Scientist: How does a small helical binder cover a surface where greasy and aromatic side chains lie among charged and polar groups? The target is a DUF2267 domain-containing protein from the Asgard group.

Target sequence: MTTKITSLDSSVHTTVEWMRDIQKELGWDDEERTYAATKAALHGIRDRLPVTEAVQFSAHLPMVLKGVYFQSYQPDETPKKIRNRDEFLNYIKDNFDQGPLDPETILMALLKVYKQRTKSTGELKDIEAILPEDLRGLFTKVIKD

Starting minibinder: QSVDELKREIRRLIKQASEKWAKVAKLLFKQIDNNDELSDDERKLEFGFAIFLAREAIARSAQ

Computed backbone of the complex, before any changes:
Amino acid sequence: MTTKITSLDSSVHTTVEWMRDIQKELGWDDEERTYAATKAALHGIRDRLPVTEAVQFSAHLPMVLKGVYFQSYQPDETPKKIRNRDEFLNYIKDNFDQGPLDPETILMALLKVYKQRTKSTGELKDIEAILPEDLRGLFTKVIKD
Amino acid sequence: QSVDELKREIRRLIKQASEKWAKVAKLLFKQIDNNDELSDDERKLEFGFAIFLAREAIARSAQ
């Protein structure tokens, strides 16, 4: 996609690269489904985190994807009362509107691409540190991988 | 609209927002302002986005 605004074109291009990387991690043929699943996972992370960590996570997202991340954000209702791994994964699944989803699969794909593209685990370690034990392991897997 | 004008608008909107939304806006402002790798055009887009979010938040809070 090309506009007359170079910095917007760059953000669109980078967002497309992230989406392609995530799609490859998932092994999916459907770009629109990949986008919807990515959005659900991003909103799950955003809503489980306190404001400080949620905004920190967004810092490394390309601007277009940061826009998706903050769409419909209600920080006054965060962090959501999500106490364990299964509740978190169900929250992601419930935010997905294109049929069945394995929410752990999309979460892992998103976090792997995030780690690869940001070339840093600092933000992920900060998130890991504030999460309860049952939920923390999802992030630990990516940090160690 | 200059970067300085966009910064002033964000600061104004922070004063009108709820406590948590004000915190979100302050954190986004700091991220954009402290990112030395952004061009002026990129910085303007990022600040414009932050302003859009803050305005939407204030509008929703008024309802």
């Amino acid at each position: 996609m090309t506009t007359k605004i170079t910095s917007l074109d760059s953000s669109v291009h980078t967002t497309v690269e992230w989406m392609r990387d995530i799609q490859k991690e998932l092994g999916w043929d459907d770009e629109e489904r990949t986008y919807a699943a990515t959005k659900a996972a991003l909103h799950g992370i955003r809503d489980r985190l306190p404001v400080t960590e949620a905004v920190q996570f967004s810092a490394h997202l390309p601007m277009v994807l940061k826009g998706v991340y903050f769409q419909s954000y209600q920080p006054d209702e965060t962090p959501k009362k999500i106490r364990n791994r299964d509740e978190f994964l169900n929250y992601i699944k419930d935010n997905f509107d294109q049929g069945p989803l394995d929410p752990e699969t999309i979460l892992m794909a998103l976090l792997k691409v995030y780690k690869q593209r940001t070339k840093s685990t600092g933000e992920l370690k900060d998130i890991e540190a504030i999460l309860p034990e049952d939920l923390r392991g999802l992030f630990t897997k990516v940090i160690k991988d | 609209q200059s970067v300085d004008e966009l910064k002033r608008e964000i600061r104004r909107l922070i004063k009108q927002a709820s406590e948590k939304w004000a915190k979100v806006a302050k954190l986004l402002f700091k991220q954009i302002d402290n990112n030395d790798e952004l061009s002026d055009d990129e910085r303007k887009l990022e600040f414009g986005f932050a302003i859009f979010l803050a305005r939407e938040a204030i509008a929703r809070s008024a309802q």

Colleague: Burying nonpolar surface pays, but polar groups that lose water need new partners. All structures and binding effects here are computed, not measured.

Scientist: Binder E42, in helix 3, rests against target S7. What does E42→D do?

Colleague: Predicted binding is essentially unchanged. The shorter acid hydrogen-bonds to S7, and binder R60 to the backbone of target Y73, without evident benefit. The starting design remains the running best.

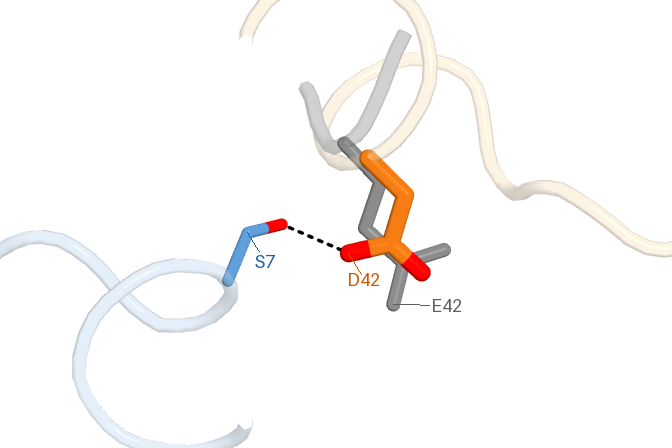
E42→D beside target S7, with the old side chain gray, the new one orange and target residues blue. Throughout, dashed lines are the polar contacts of just the one model drawn; some don't hold up in repeat predictions, and the text doesn't count them.

Scientist: Binder E46, also in helix 3, lies against target M63 and forms a salt bridge with target K66. What about E46→A?

Colleague: Predicted affinity is lower, so E46 stays. Alanine only grazes M63, and binder F49 and L27 lose contact with target F70 and V51, respectively. A new hydrogen bond from binder Q31 to K66 apparently cannot make up for these losses and the missing charge pair.

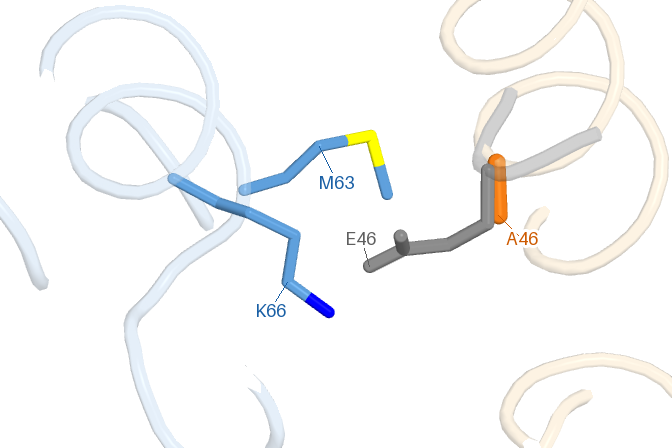
E46→A near target M63 and K66.

Scientist: In helix 2, binder K20 touches target V51, P75 and D76 and hydrogen-bonds to the T78 backbone. And K20→R?

Colleague: It scores level with the running best and is not kept. Arginine leaves V51 but adds a hydrogen bond to the P75 backbone. The two long cations seem interchangeable.

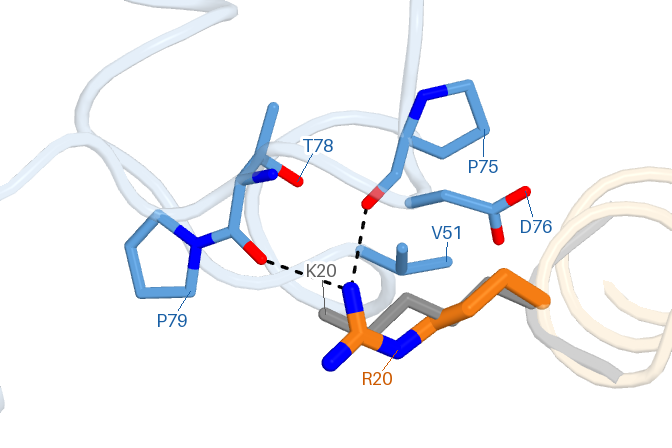
K20→R with target V51, P75, D76 and T78.

Scientist: In binder helix 3, F49 contacts target K66, G67 and F70, while L53 meets F70. Suppose we combine F49→V and L53→V?

Colleague: Predicted binding is reduced, and both are dropped. V53 still reaches F70, but V49 touches only target M63. Valines probably cover this patch poorly, though neither can be blamed separately.

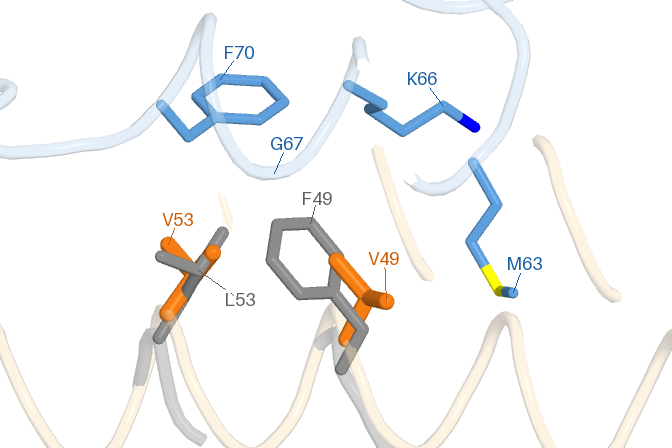
F49→V and L53→V with target M63, K66, G67 and F70.

Scientist: What if that same F49 changes alone, as F49→Y?

Colleague: The mutant scores below the running best, so F49 stays. Tyrosine contacts target G67 and hydrogen-bonds to its backbone, but gives up K66 and F70. Binder Q31 gains a bond to K66, while binder L27 loses target V51. As with valine, losing the ring's contact with F70 may be costly.

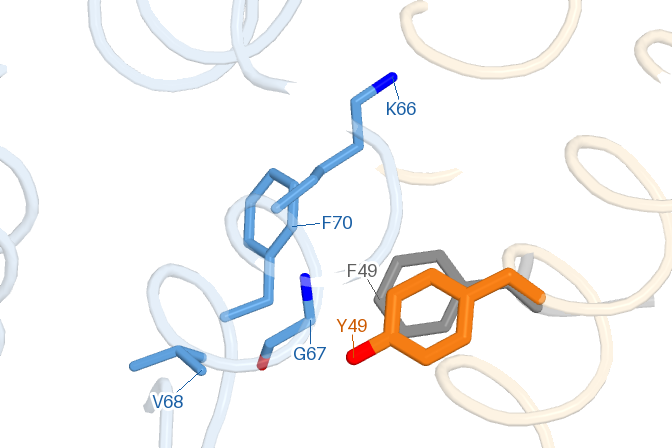
F49→Y with target K66, G67 and F70.

Scientist: Back to binder K20, lying along target V51, P75 and D76 and bonded to T78. How does K20→G fare?

Colleague: Predicted affinity is higher, making this the running best. Glycine's backbone hydrogen-bonds to D76, while lysine's contacts vanish and binder V24 loses V51. Perhaps having no side chain lets the start of helix 2 settle against the target loop.

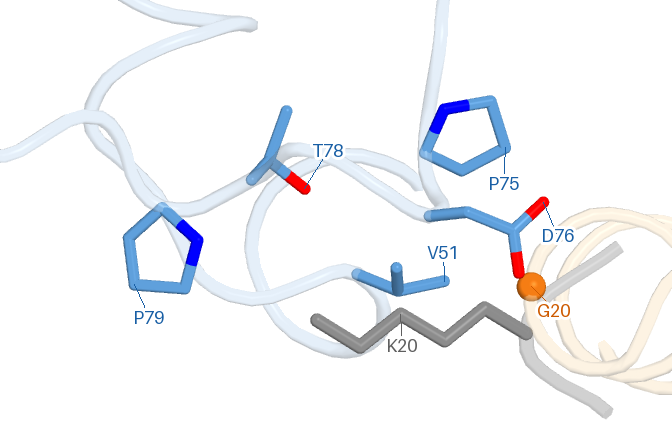
K20→G with target V51, P75, D76 and T78.

Scientist: Next door, binder E19 only brushes target D76. What comes of E19→P?

Colleague: Predicted binding is improved, and P19 joins G20 in the running best. Proline also just brushes D76, so contacts don't explain it. Proline often suits a helix's first turn, and removing an acid near D76 may ease repulsion.

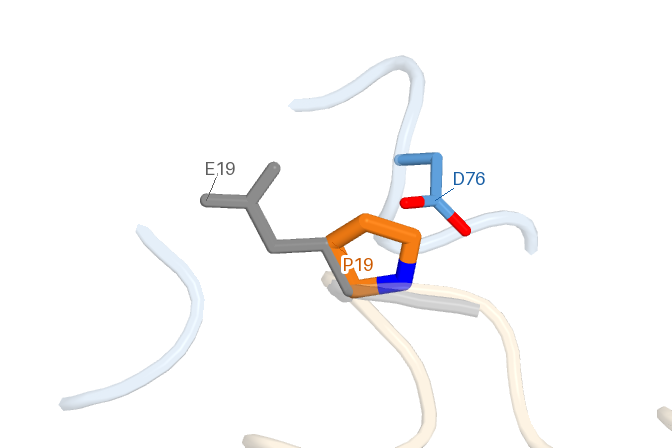
E19→P near target D76.

Scientist: Binder S2 sits in a loop with no lasting target contact. And S2→T?

Colleague: Predicted binding is about the same, so S2 remains. Threonine stays clear of the target too.

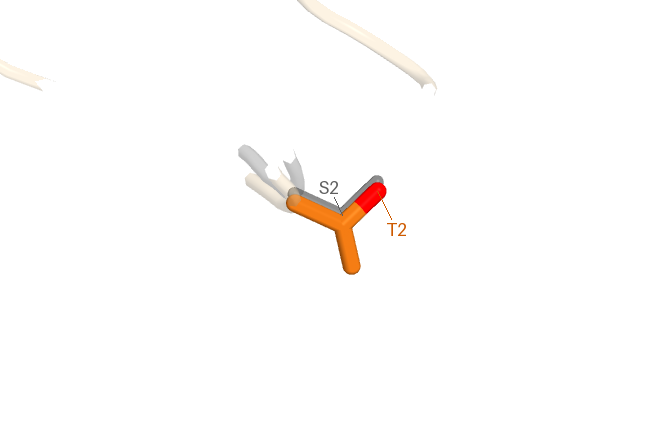
S2→T, with no target residue close enough to draw.

Scientist: In binder helix 2, W21 lies against target Y73 and P75, and Q31 hydrogen-bonds to the backbone of target V55. What about W21→I with Q31→M?

Colleague: Predicted binding is far weaker, and neither is kept. I21 holds P75 but loses Y73, while M31 rests on target V55 and A59 without the hydrogen bond. Binder V24 and R60 pick up target Y73 and S72, respectively. The missing ring, the missing bond or both could be responsible.

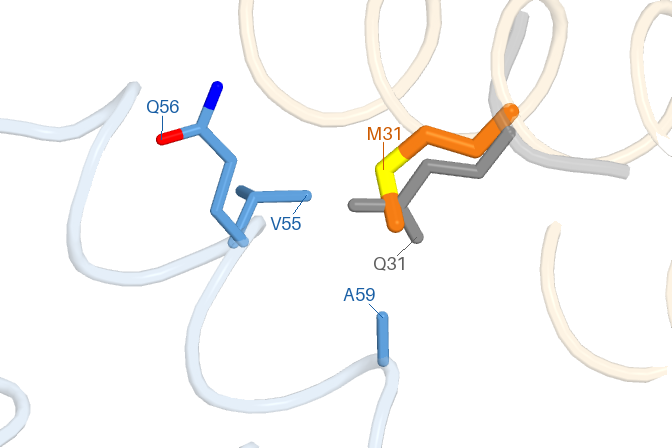
Q31→M with target V55, Q56 and A59.

Scientist: Take binder E46 again, touching target M63 and paired with K66. What does E46→M give?

Colleague: Lower predicted affinity, so glutamate stays. Methionine preserves the M63 contact but cannot form the salt bridge. Together with the alanine mutant, this suggests the charge matters beyond simply filling space.

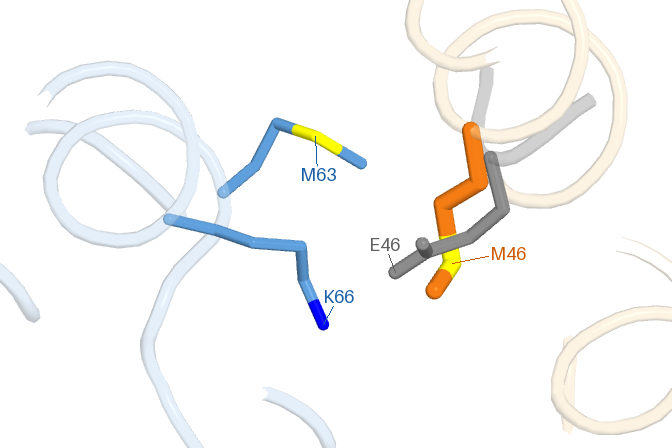
E46→M with target M63 and K66.

Scientist: Along binder helix 2, V24 touches target V55 and P75, and L27 touches target V51, T52 and V55. How about V24→I plus L27→V?

Colleague: The pair scores far below the running best and is discarded. I24 adds target V51 and Y73, while V27 loses V51. Isoleucine might crowd the interface, or valine might be too short and less comfortable in a helix; this mutant cannot separate those explanations.

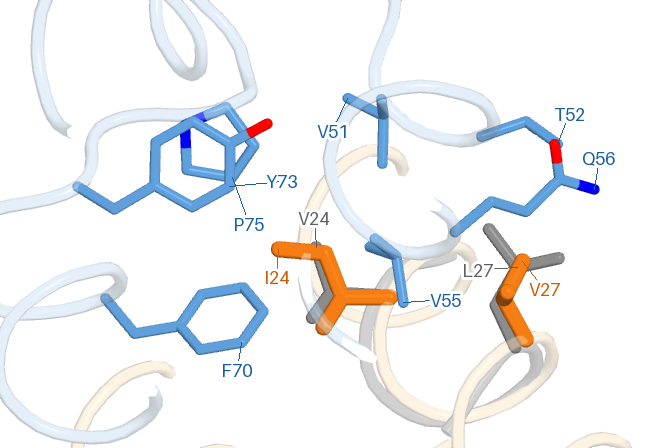
V24→I and L27→V with target V51, T52, V55, Y73 and P75.

Scientist: Binder D41, in helix 3, skims target S7. What happens with D41→F?

Colleague: Predicted binding is weaker, so D41 remains. The ring settles against target I5 and S7, but binder L45 loses target S7 and L8. The new contact seems to displace a more useful one.

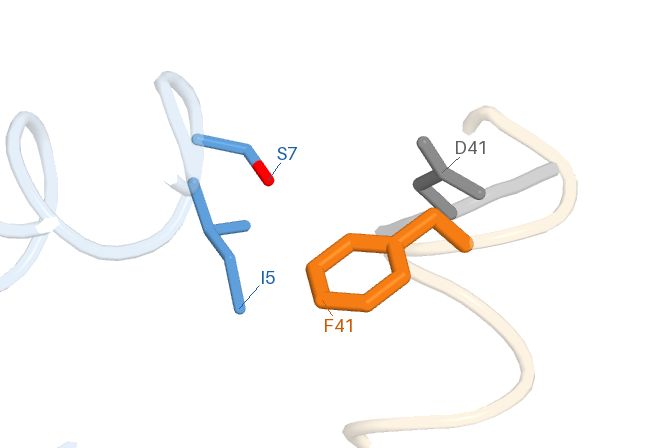
D41→F beside target I5 and S7.

Scientist: Binder Q31 has that hydrogen bond to target V55. What about Q31→E by itself?

Colleague: Predicted affinity is much lower, and glutamine stays. Glutamate makes only glancing contact with target Q56 and A59. Like methionine, it cannot donate a hydrogen bond to a backbone carbonyl, and its charge may be costly to shield from water.

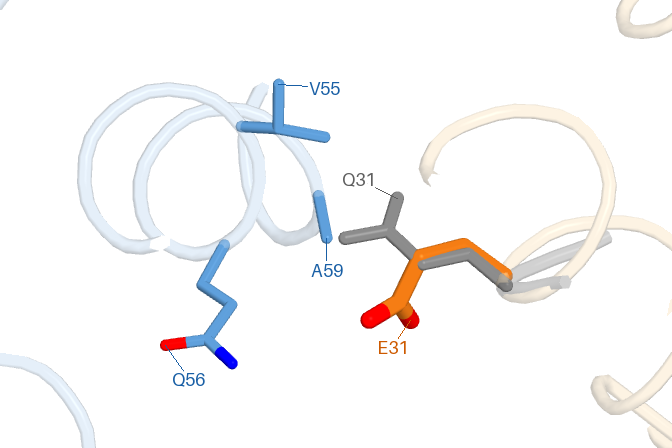
Q31→E with target V55, Q56 and A59.

Scientist: Binder L45, in helix 3, nestles against target S7, L8 and M63. And L45→F?

Colleague: Predicted binding is reduced, so leucine is retained. Phenylalanine touches the same residues, leaving the contacts uninformative. A flat ring may fit less well than a branched chain.

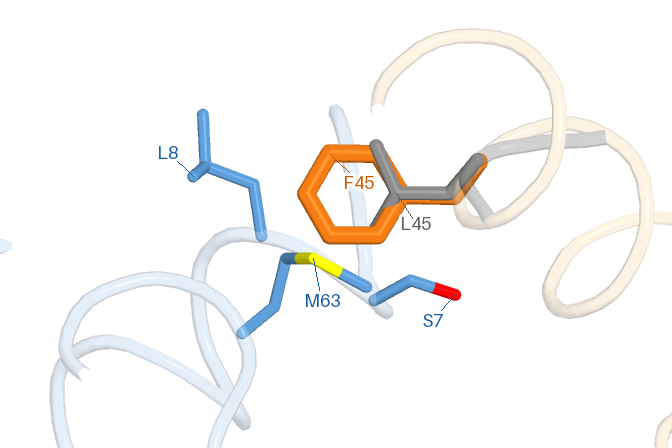
L45→F with target S7, L8 and M63.

Scientist: Binder A50 and S61, both in helix 3, have no persistent target contact. What do A50→I and S61→A do together?

Colleague: Predicted binding is stronger, and both enter the running best. Neither new residue engages the target, but binder V24 now reaches target F70 and Y73. The effect is probably indirect, through internal packing or helix stability, and cannot be assigned to either replacement.

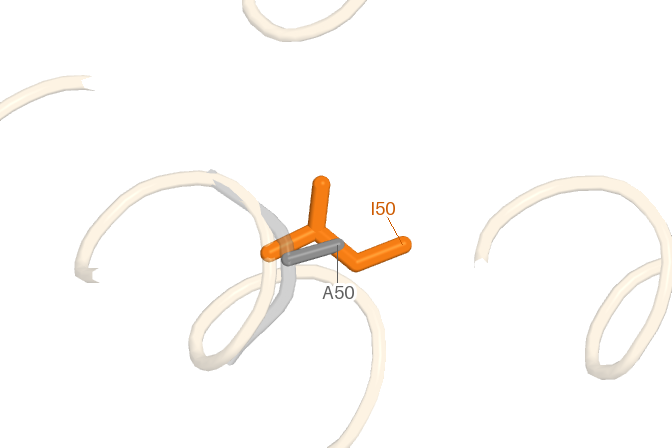
A50→I, with no target residue close enough to draw.

Scientist: Binder G48, in the same helix, also lacks a steady target contact. What about G48→A?

Colleague: Predicted affinity hardly moves, and G48 stays. Alanine finds no stable target partner either, and a new hydrogen bond from binder W21 to the backbone of target Y73 brings no apparent advantage.

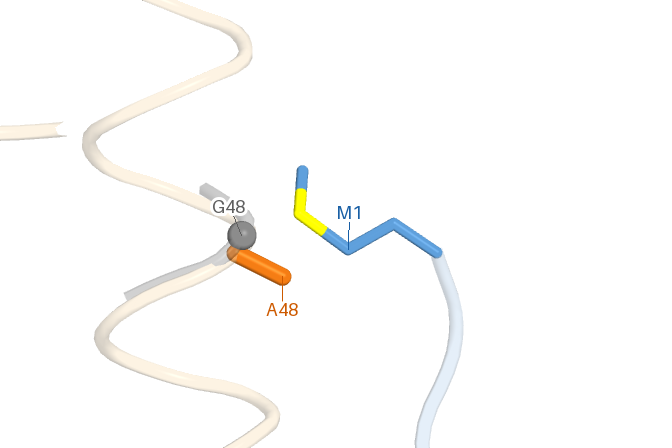
G48→A near target M1.

Scientist: Binder G20 hydrogen-bonds through its backbone to target D76. With the other replacements in place, what does G20→K do?

Colleague: It scores below the running best, so glycine stays. Lysine regains target P75 and the bond to T78, but the backbone bond to D76 disappears, and binder V24 trades target F70 for V51. This supports the idea that a long side chain here changes how helix 2 sits.

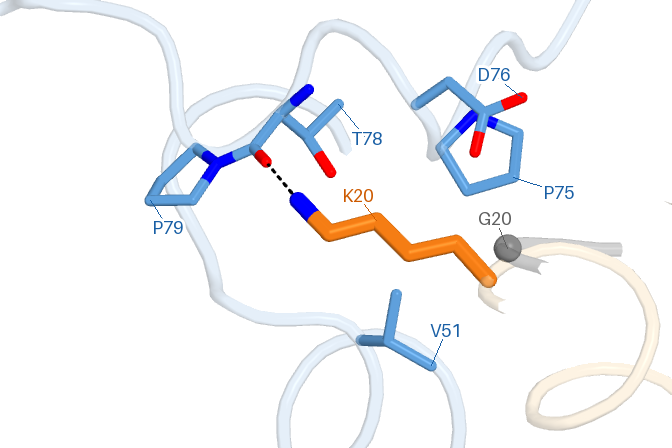
G20→K with target V51, P75, D76 and T78.

Scientist: Which design is best overall?

Colleague: The one carrying E19→P, K20→G, A50→I and S61→A. Its predicted binding is far stronger than the starting design's, and its interface is modelled with confidence.

Final sequence: QSVDELKREIRRLIKQASPGWAKVAKLLFKQIDNNDELSDDERKLEFGFIIFLAREAIARAAQ

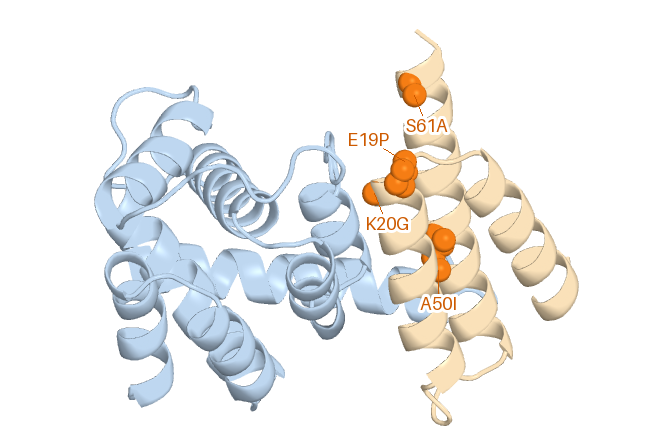
The final complex, with the target pale blue, the binder pale orange and side chains that differ from the start as orange spheres.

Scientist: So what does this target want from a binder?

Colleague: The predictions favor a closely fitted nonpolar face with precisely placed polar partners. On binder helix 2, aromatic W21 covers target Y73 and P75, while aliphatic V24, L27 and L28 gather around target V55. On helix 3, F49 and L53 meet target F70, and L45 fits target L8 and M63. The evidence for W21, V24, L27 and L53 comes only from paired replacements, and L28 is untested.

Among polar contacts, they favor an acid at binder position 46 for target K66 and a neutral donor at 31 for the V55 backbone. Near target D76, they favor binder P19 and G20, with binder S18 also hydrogen-bonding there. Behind the interface, I50 and A61 help as a pair.

Avoid long cations at binder position 20, an acid at 31, phenylalanine at 41 or 45, a nonpolar residue at 46 and tyrosine at 49. In these predictions, an added contact is worth little if it disturbs the fit already there.